# Changes to a minibinder against TsaE

The target is the tRNA threonylcarbamoyladenosine biosynthesis protein TsaE from the PVC group.

Target sequence: MKTRIVRTGSPAETRQIARRLAQRLGAGAVVALYGPLGAGKTEFVRGAARGLDVREVVRSPGYTLINEYRGRVPVFHVDFYRIGSESEMATLGVEEYLECGGVLFIEWAERGEGILPESAIRIRFFPGEHENERVLEIEPDPWAEGE

Starting binder sequence: NEEKEVFKEAIERIEKAAEELFEKEDEKELKELVIFFMWAVEDVIDENEEILSKETKKLLLKGADRFSKGFATFEEFKKAAKEFIEELKEKLNQ

Modelled complex:
Amino acid sequence: MKTRIVRTGSPAETRQIARRLAQRLGAGAVVALYGPLGAGKTEFVRGAARGLDVREVVRSPGYTLINEYRGRVPVFHVDFYRIGSESEMATLGVEEYLECGGVLFIEWAERGEGILPESAIRIRFFPGEHENERVLEIEPDPWAEGE
Amino acid sequence: NEEKEVFKEAIERIEKAAEELFEKEDEKELKELVIFFMWAVEDVIDENEEILSKETKKLLLKGADRFSKGFATFEEFKKAAKEFIEELKEKLNQ
Repeated sequence: MKTRIVRTGSPAETRQIARRLAQRLGAGAVVALYGPLGAGKTEFVRGAARGLDVREVVRSPGYTLINEYRGRVPVFHVDFYRIGSESEMATLGVEEYLECGGVLFIEWAERGEGILPESAIRIRFFPGEHENERVLEIEPDPWAEGE
Repeated sequence: NEEKEVFKEAIERIEKAAEELFEKEDEKELKELVIFFMWAVEDVIDENEEILSKETKKLLLKGADRFSKGFATFEEFKKAAKEFIEELKEKLNQ
């Protein structure tokens, strides 16, 4: 298993990397996003959704908990920070979304690590040296063997 | 030259996208219209990743970042989009 380190200098660069990653995703893929508020997780989901041919504006789920979009496959966007309890997670049936054949993006994944499949792509966001820079640690590396 | 032809076609696509969005002139939807323009620019980057030079991609990315910040009025958006397209055309002719 290989980890890829990606450095981006702006939101547009983060969206482009996310788009490229999402183009490699198949039905049933889970992408788990780790990092604090403002780290770039939602910008990543915006770019990734475009890579899955979503033509709708992607918003943070807010109080709706899970947003659904139509791309070349169904795209689900969930924010675990805003899910208040393990009981609420169970009631939402997040596991059923994992089984539906779409692609699932999970913000604040550290709050629900136990429900993630082993095959999940885990992305950790860190600040870079400059204000607009981000460092993304991506495991497993979706571009292994190529670019 | 393949890159120059691809870049020319990309500019035409961005320009057409701008024209379609300008026709709407809907201040209520300004935020979404700006996002759609930004997507047109980012689509060009993604679709031509392997052909466009690093310098050309950097110029396009700078534009995408500018538009993602939004605009207060539709007229400011139109002016910025027209200026960006002219900047791209100037680069093409270098």

Nothing here has been assayed; all structures and effects on binding are predicted by a model.

## Step 1: W39Y+E42D+D46Y

Can W39Y+E42D+D46Y be expected to benefit engagement of the target? No, it is predicted to be highly detrimental.

All three positions lie on binder helix 2. In the parent sequence, W39 rests against target R50 and R55 to V57, and E42 forms a salt bridge with target R15. Binder D46 pairs with target R19 and R20. The variant has no reliable bound structure, and the blame cannot be assigned to one change.

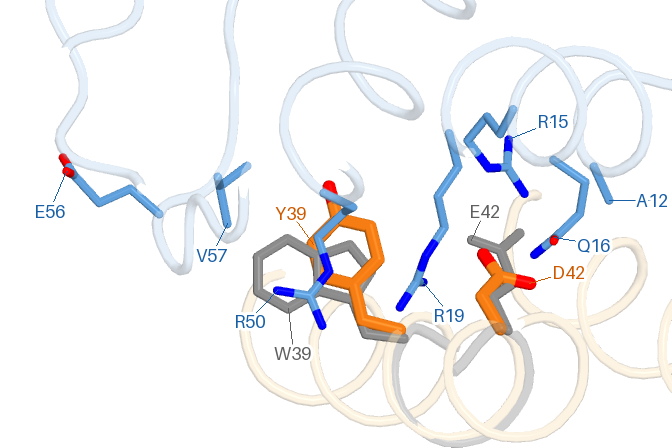
W39Y and E42D, overlaid on the parent's pose near target R15, Q16, R50 and V57, with old side chains gray, new ones orange and target residues blue. These views use one predicted model apiece and draw its polar contacts as dashes; the discussion ignores those that don't recur across predictions.

## Step 2: E32V

Which bin does the model put E32V in: stronger binder, weaker binder or no change? A much weaker binder, by prediction, so the starting design stays.

Binder E32, on helix 2, only grazes target V57. Valine might seem a natural partner for another valine, yet no convincing complex emerges. So faint a contact does not explain the loss.

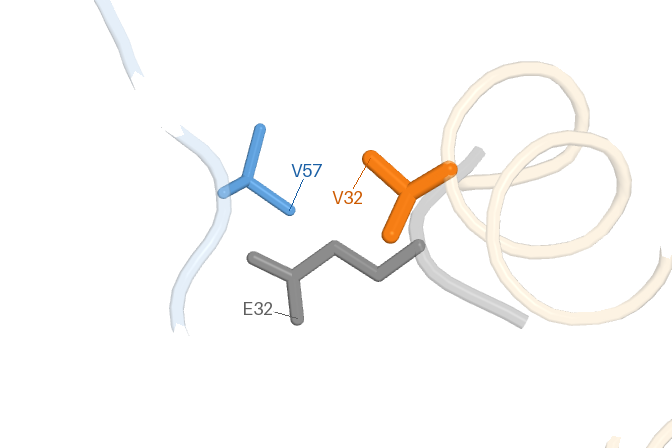
E32V beside target V57.

## Step 3: D43R+E49D+D65I

Is the D43R+E49D+D65I variant predicted to hold onto the target as well as before? No, it holds on far less well in the model.

On helix 2, binder D43 forms salt bridges with target R19 and R50, while E49 brushes target R20. On helix 3, D65 hydrogen-bonds to target S10 and the backbone of A12. Arginine reverses the charge at 43, and isoleucine's side chain cannot hydrogen-bond. Either could explain why the variant cannot be placed with confidence.

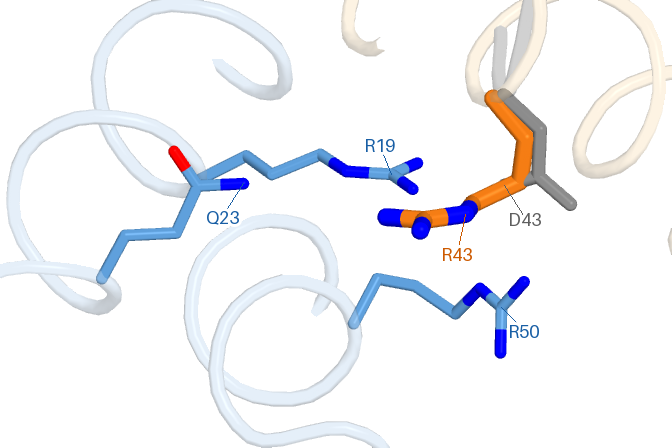
D43R, overlaid on the parent's pose near target R19, Q23 and R50.

## Step 4: D43R

Does the model regard D43R alone as beneficial for engaging the target? No, it is predicted to be strongly detrimental.

This change is enough to leave the binder without a dependable pose. Binder D43 offers a negative charge to target R19 and R50. Arginine probably both forfeits those salt bridges and repels the former partners.

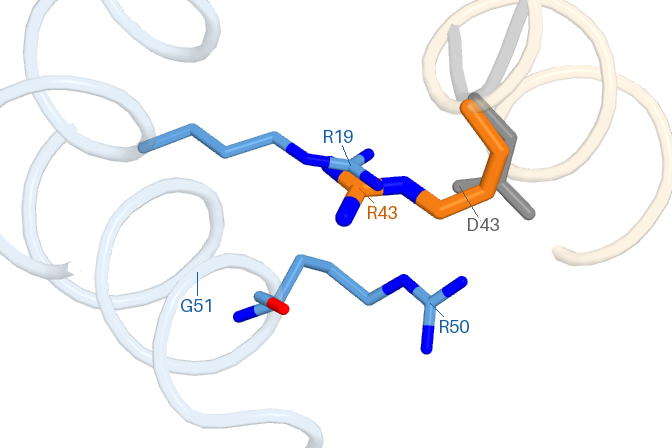
D43R, overlaid on the parent's pose near target R19, R50 and G51.

## Step 5: F36Y

Should F36Y be sorted as a stronger binder, a weaker binder or no change? It is a predicted stronger binder and becomes the parent sequence.

The change adds a hydroxyl to a ring on binder helix 2. Neither phenylalanine nor tyrosine makes a steady target contact here. Elsewhere, binder E49 now settles against target R20, but the contacts offer no direct explanation for the gain.

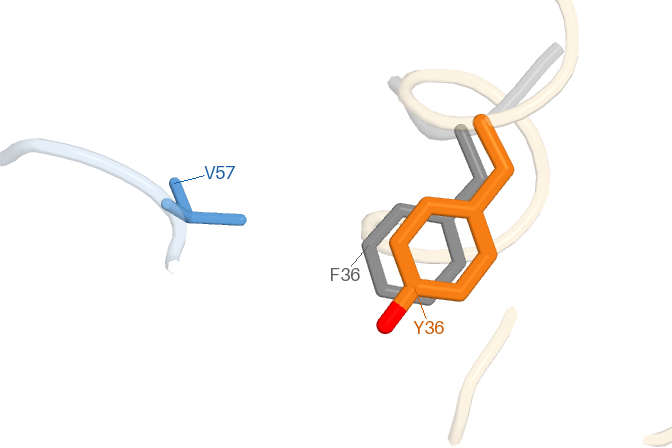
F36Y near target V57.

## Step 6: W39Y

In the model, does the W39Y variant still grip the target as well as its parent? No, its predicted hold is far weaker, and the change is dropped.

Binder W39 lies against target R50, R55 and E56. With tyrosine, no trustworthy pose is found. The smaller ring presumably covers less of this patch, a loss that this parent sequence seems unable to absorb.

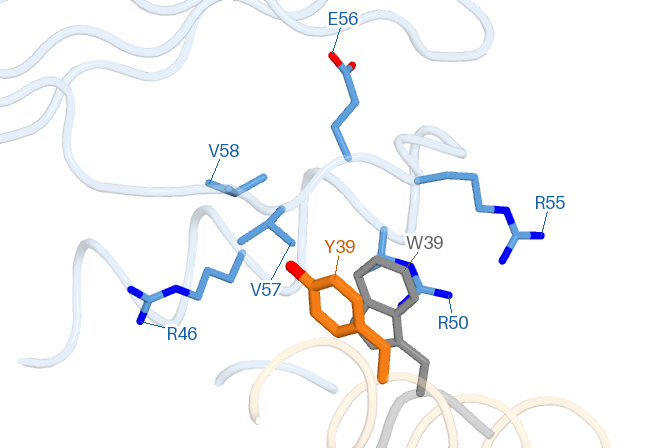
W39Y near target R50 and R55 to V58.

## Step 7: M38E+W39Y+D46F

Can M38E+W39Y+D46F be expected to help engagement of the target? Yes, it is predicted to be beneficial, and all three changes are carried forward.

On helix 2, binder M38 simply leans on target R15, whereas E38 forms a salt bridge with it. Binder F46 gives up the aspartate's salt bridges and hydrogen bond but lies against the same target residues, R19, R20 and Q23. An aromatic ring can suit arginine's flat charged group and long stem. Binder Y39 keeps only R50 from the tryptophan's patch.

Elsewhere, binder Y36 reaches target V57 and S68 hydrogen-bonds to target R15, while E49 leaves target R20. Since W39Y alone fares badly on the same parent, M38E, D46F or both apparently compensate for it.

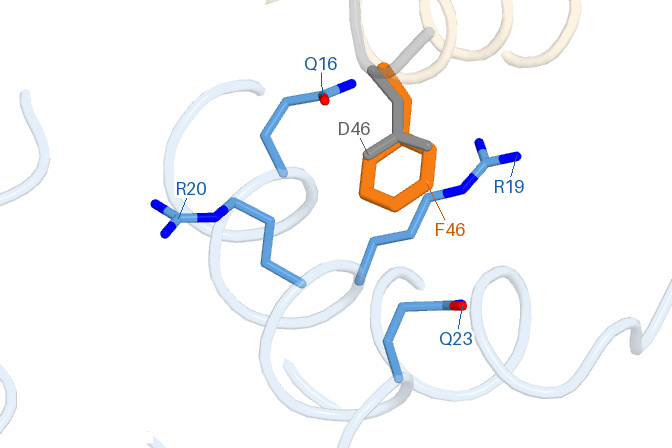
D46F beside target Q16, R19, R20 and Q23.

## Step 8: E19K+E29K+K62R

Stronger binder, weaker binder or no change: where does E19K+E29K+K62R fall? It is modelled as a stronger binder and becomes the new parent sequence.

These binder positions lie on helix 1, in a loop and on helix 3, respectively, and none touches the target steadily before or after. Binder D65 gains a salt bridge with target R15, while the new contacts of Y36 and S68 fade. Any benefit appears indirect and cannot be credited to one change.

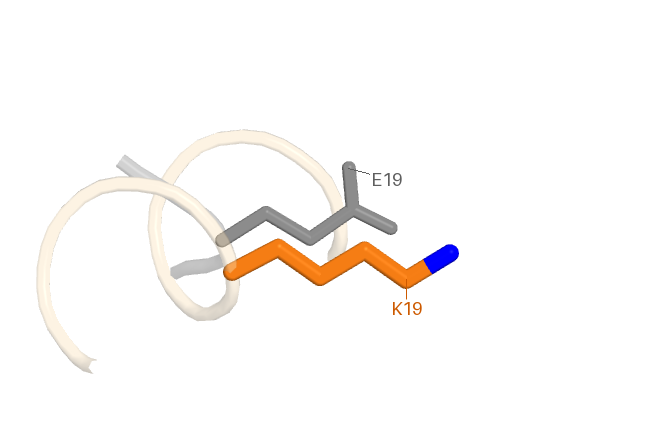
E19K, with no target residue close enough to be drawn.

## Step 9: N1S+E38K+E49D

Is the N1S+E38K+E49D variant expected to keep its hold on the target? No, it is predicted to hold on much less well.

In the current parent sequence, binder E38 forms salt bridges with target R15 and R46, and binder E49 with target R20. N1, at the binder's tip, has no steady contact. Lysine would bring a positive charge to those arginines, and aspartate shortens the reach at 49. Either may contribute to the lack of a credible complex.

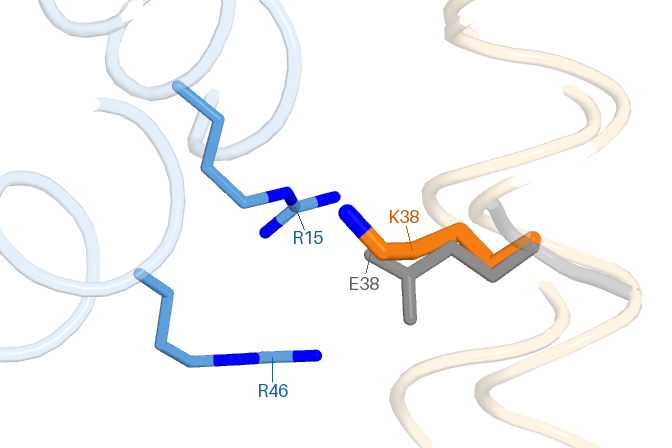
E38K, overlaid on the parent's pose near target R15 and R46.

## Step 10: Y39F+E42F+L61F

Is Y39F+E42F+L61F predicted to benefit engagement of the target? No, it is highly detrimental in the model, which finds no secure pose.

Binder Y39 now rests on target R50 and hydrogen-bonds to the backbone of E56, which phenylalanine's ring cannot do. E42F removes the charge that pairs with target R15. L61F adds bulk where binder helix 3 meets target A12 and E13. Their separate costs are unknown.

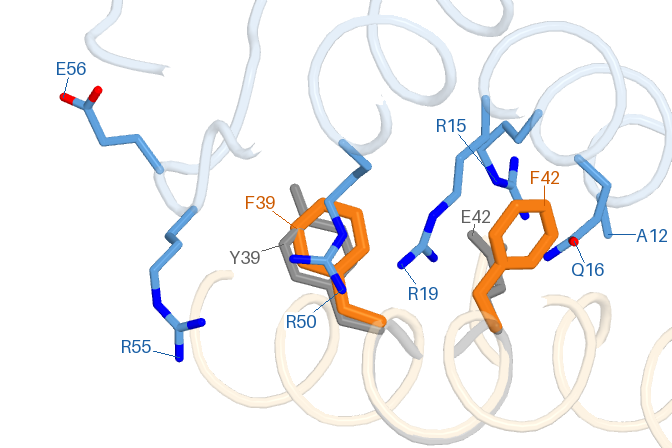
Y39F and E42F, overlaid on the parent's pose near target R15, Q16, R50 and E56.

## Step 11: D43Y

Which bin suits D43Y: stronger binder, weaker binder or no change? A far weaker binder, according to the prediction.

Tyrosine cannot reproduce the salt bridges from binder D43 to target R19 and R50, and the variant finds no reliable placement. With both a positive and a neutral replacement failing, this site probably needs negative charge, a small side chain or both.

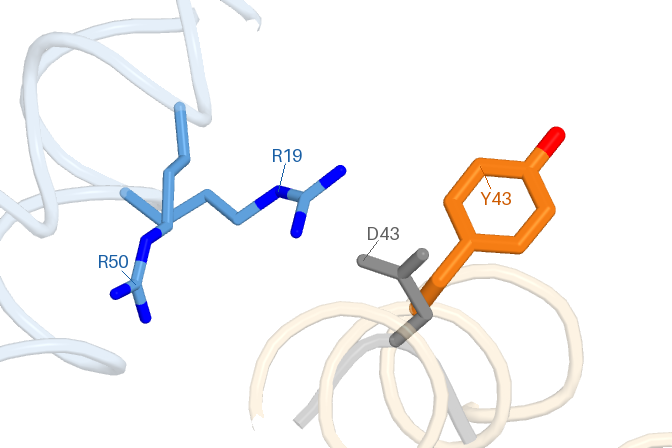
D43Y beside target R19 and R50.

## Step 12: E38Q+Y39S+L61M

Does the modelled E38Q+Y39S+L61M variant hold onto the target as well as before? No, its predicted hold is much poorer.

Binder Q38 loses the salt bridges to target R15 and R46 and merely skims R15. S39 hardly reaches target R50 and loses the hydrogen bond to E56. M61 keeps target A12 and E13 and adds Q16, but binder D65 loses its salt bridge with target R15. The lost charge pairing and ring contact seem to outweigh the added packing.

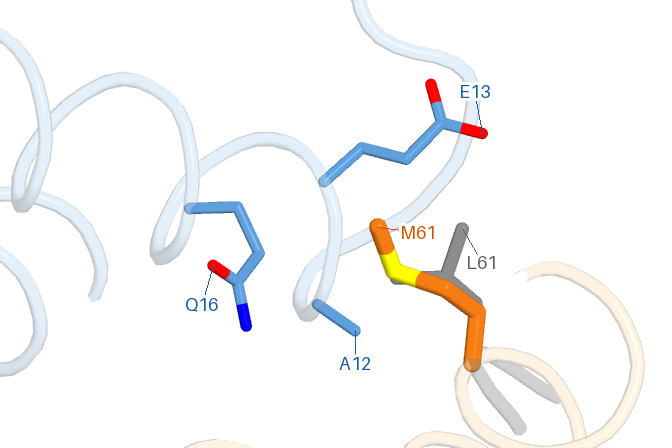
L61M beside target A12, E13 and Q16.

## Step 13: D65R

Can D65R be counted as a predicted benefit for engaging the target? No, it is computed to be severely detrimental.

Binder D65 hydrogen-bonds to target S10 and the backbone of A12, nestles against P11 and A12, and pairs with R15. R65 only leans on S10. Binder E38 also loses target R46, and I45 loses target Q16. New contacts from binder E32 and Y36 to target V57, and from E42 to target A12, do not make up for it. The small acid likely suits the start of this target helix, where backbone NH groups are available.

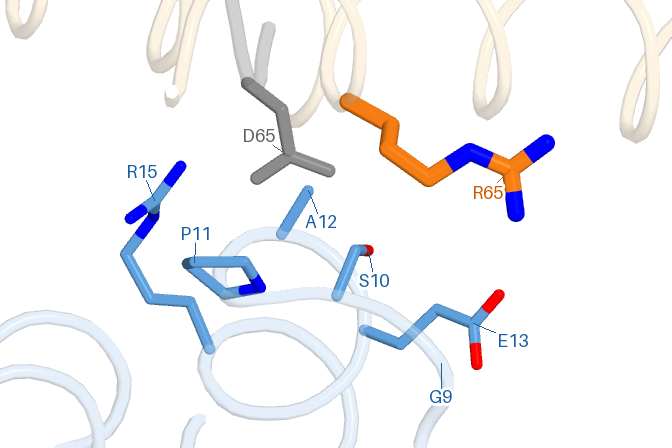
D65R near target S10, P11, A12 and R15.

## Step 14: Y36Q+Y39K+D65A

Does Y36Q+Y39K+D65A belong under stronger binder, weaker binder or no change? It is a much weaker binder in the model, with no dependable complex.

Binder Y36 only grazes target R55, so there is little direct contact to lose. Y39K replaces the ring on target R50 with a like charge, and D65A removes the carboxylate serving target S10, A12 and R15. These two are the likelier causes, though neither is tested alone.

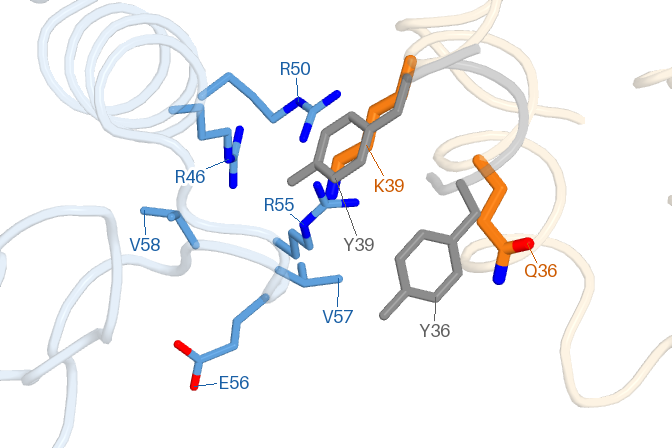
Y39K and Y36Q near target R50, R55, E56 and V57.

## Step 15: Y39N+E42K+D65G

Is the Y39N+E42K+D65G variant predicted to retain its parent's grip? No, it holds on far less well in the model, and its pose is uncertain.

Binder N39 has no ring to lay on target R50. Both E42 and D65 of the binder pair with target R15, so lysine and glycine remove that attraction from helices 2 and 3 together. Glycine may also loosen helix 3.

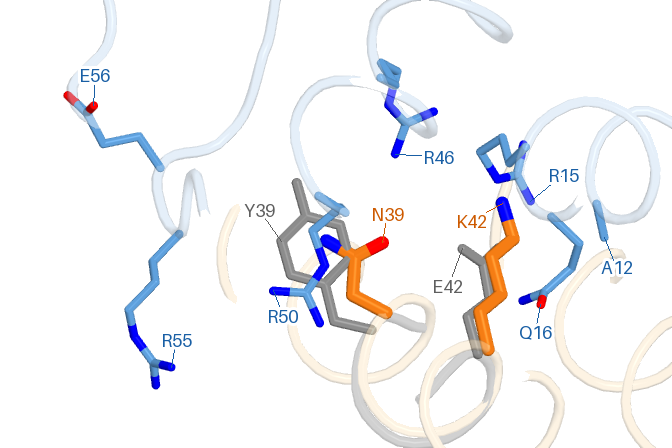
Y39N and E42K, overlaid on the parent's pose near target R15, Q16, R50 and E56.

## Step 16: D65Y

Can D65Y be expected to improve engagement of the target? No, it is predicted to be very detrimental.

No convincing bound structure remains. Tyrosine can hydrogen-bond, but it is uncharged and far larger than binder D65. As with arginine, it probably cannot match the aspartate's close fit to target S10 and A12 or its pairing with R15.

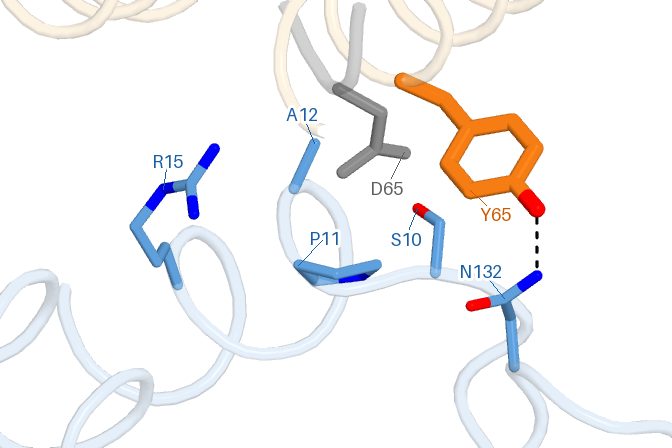
D65Y near target S10, P11, A12 and R15.

## Step 17: Y39H+D43A+E49L

How does Y39H+D43A+E49L sort: stronger binder, weaker binder or no change? It is a predicted much weaker binder, without a reliable pose.

D43A and E49L strip binder helix 2 of acids that pair with target R19, R50 and R20. Histidine keeps a ring at 39 but may fall short of the backbone of target E56. The lost charge pairing is a plausible cause, although the effects cannot be separated.

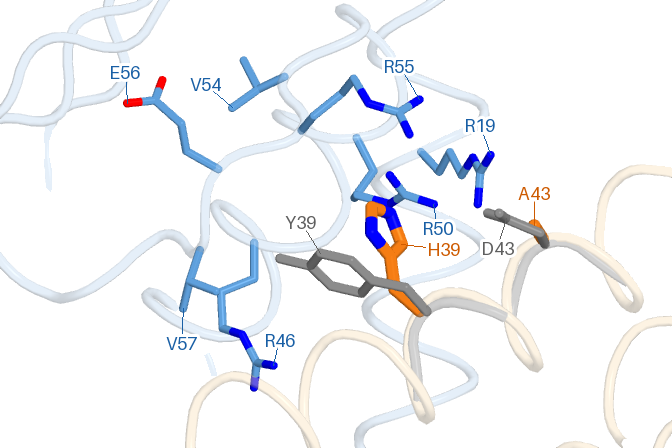
Y39H and D43A, overlaid on the parent's pose near target R19, R50 and E56.

## Step 18: Y36R+Y39F+F46L

Is the Y36R+Y39F+F46L variant expected to hold onto the target as well as before? No, its predicted hold is far weaker, with no trustworthy pose.

Y36R puts a positive charge near target R55, and Y39F removes the hydroxyl available to target E56. F46L takes away the binder ring lying on target R19, R20 and Q23. Any of these could contribute.

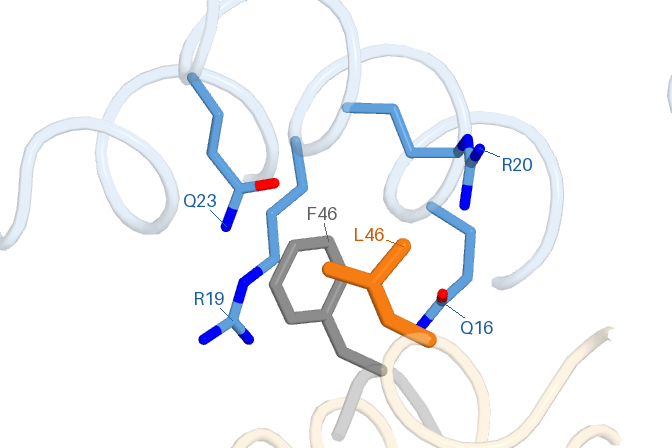
F46L beside target Q16, R19, R20 and Q23.

## The resulting design

The best design comes from step 8 and carries E19K+E29K+F36Y+M38E+W39Y+D46F+K62R. It is predicted to bind far better than the starting design, with a confidently modelled interface.

Final binder sequence: NEEKEVFKEAIERIEKAAKELFEKEDEKKLKELVIYFEYAVEDVIFENEEILSKETKKLLLRGADRFSKGFATFEEFKKAAKEFIEELKEKLNQ

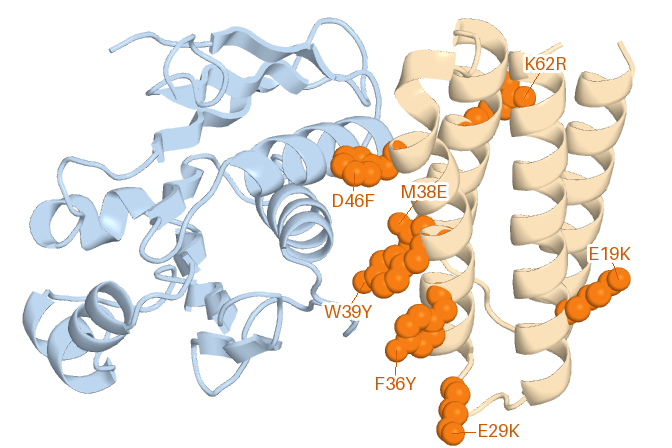
The whole final complex, with the target pale blue, the binder pale orange and side chains that differ from the start as orange spheres.

## What the target wants

The predictions favor acidic binder side chains facing this arginine-rich surface. E38, E42 and D65 surround target R15, with E38 also reaching target R46. D43 pairs with target R19 and R50, and E49 with target R20. The evidence is firmest for D43 and D65, where every single replacement tried is predicted to be far worse.

The favored design also has aromatic rings at binder 39, against target R50, and binder 46, against target R19, R20 and Q23. Y39 and F46 are supported only as a set with E38. Hydrophobic binder residues I35, I45 and L61 cover target V57, Q16 and the A12–E13 pair, respectively.

The predictions argue against positive or bulky side chains at binder 43 and 65, and against combinations that neutralize or reverse the other interface acids or remove those rings. They also caution against treating the margins as free to change, since E32V carries a large predicted cost despite scarcely touching the target.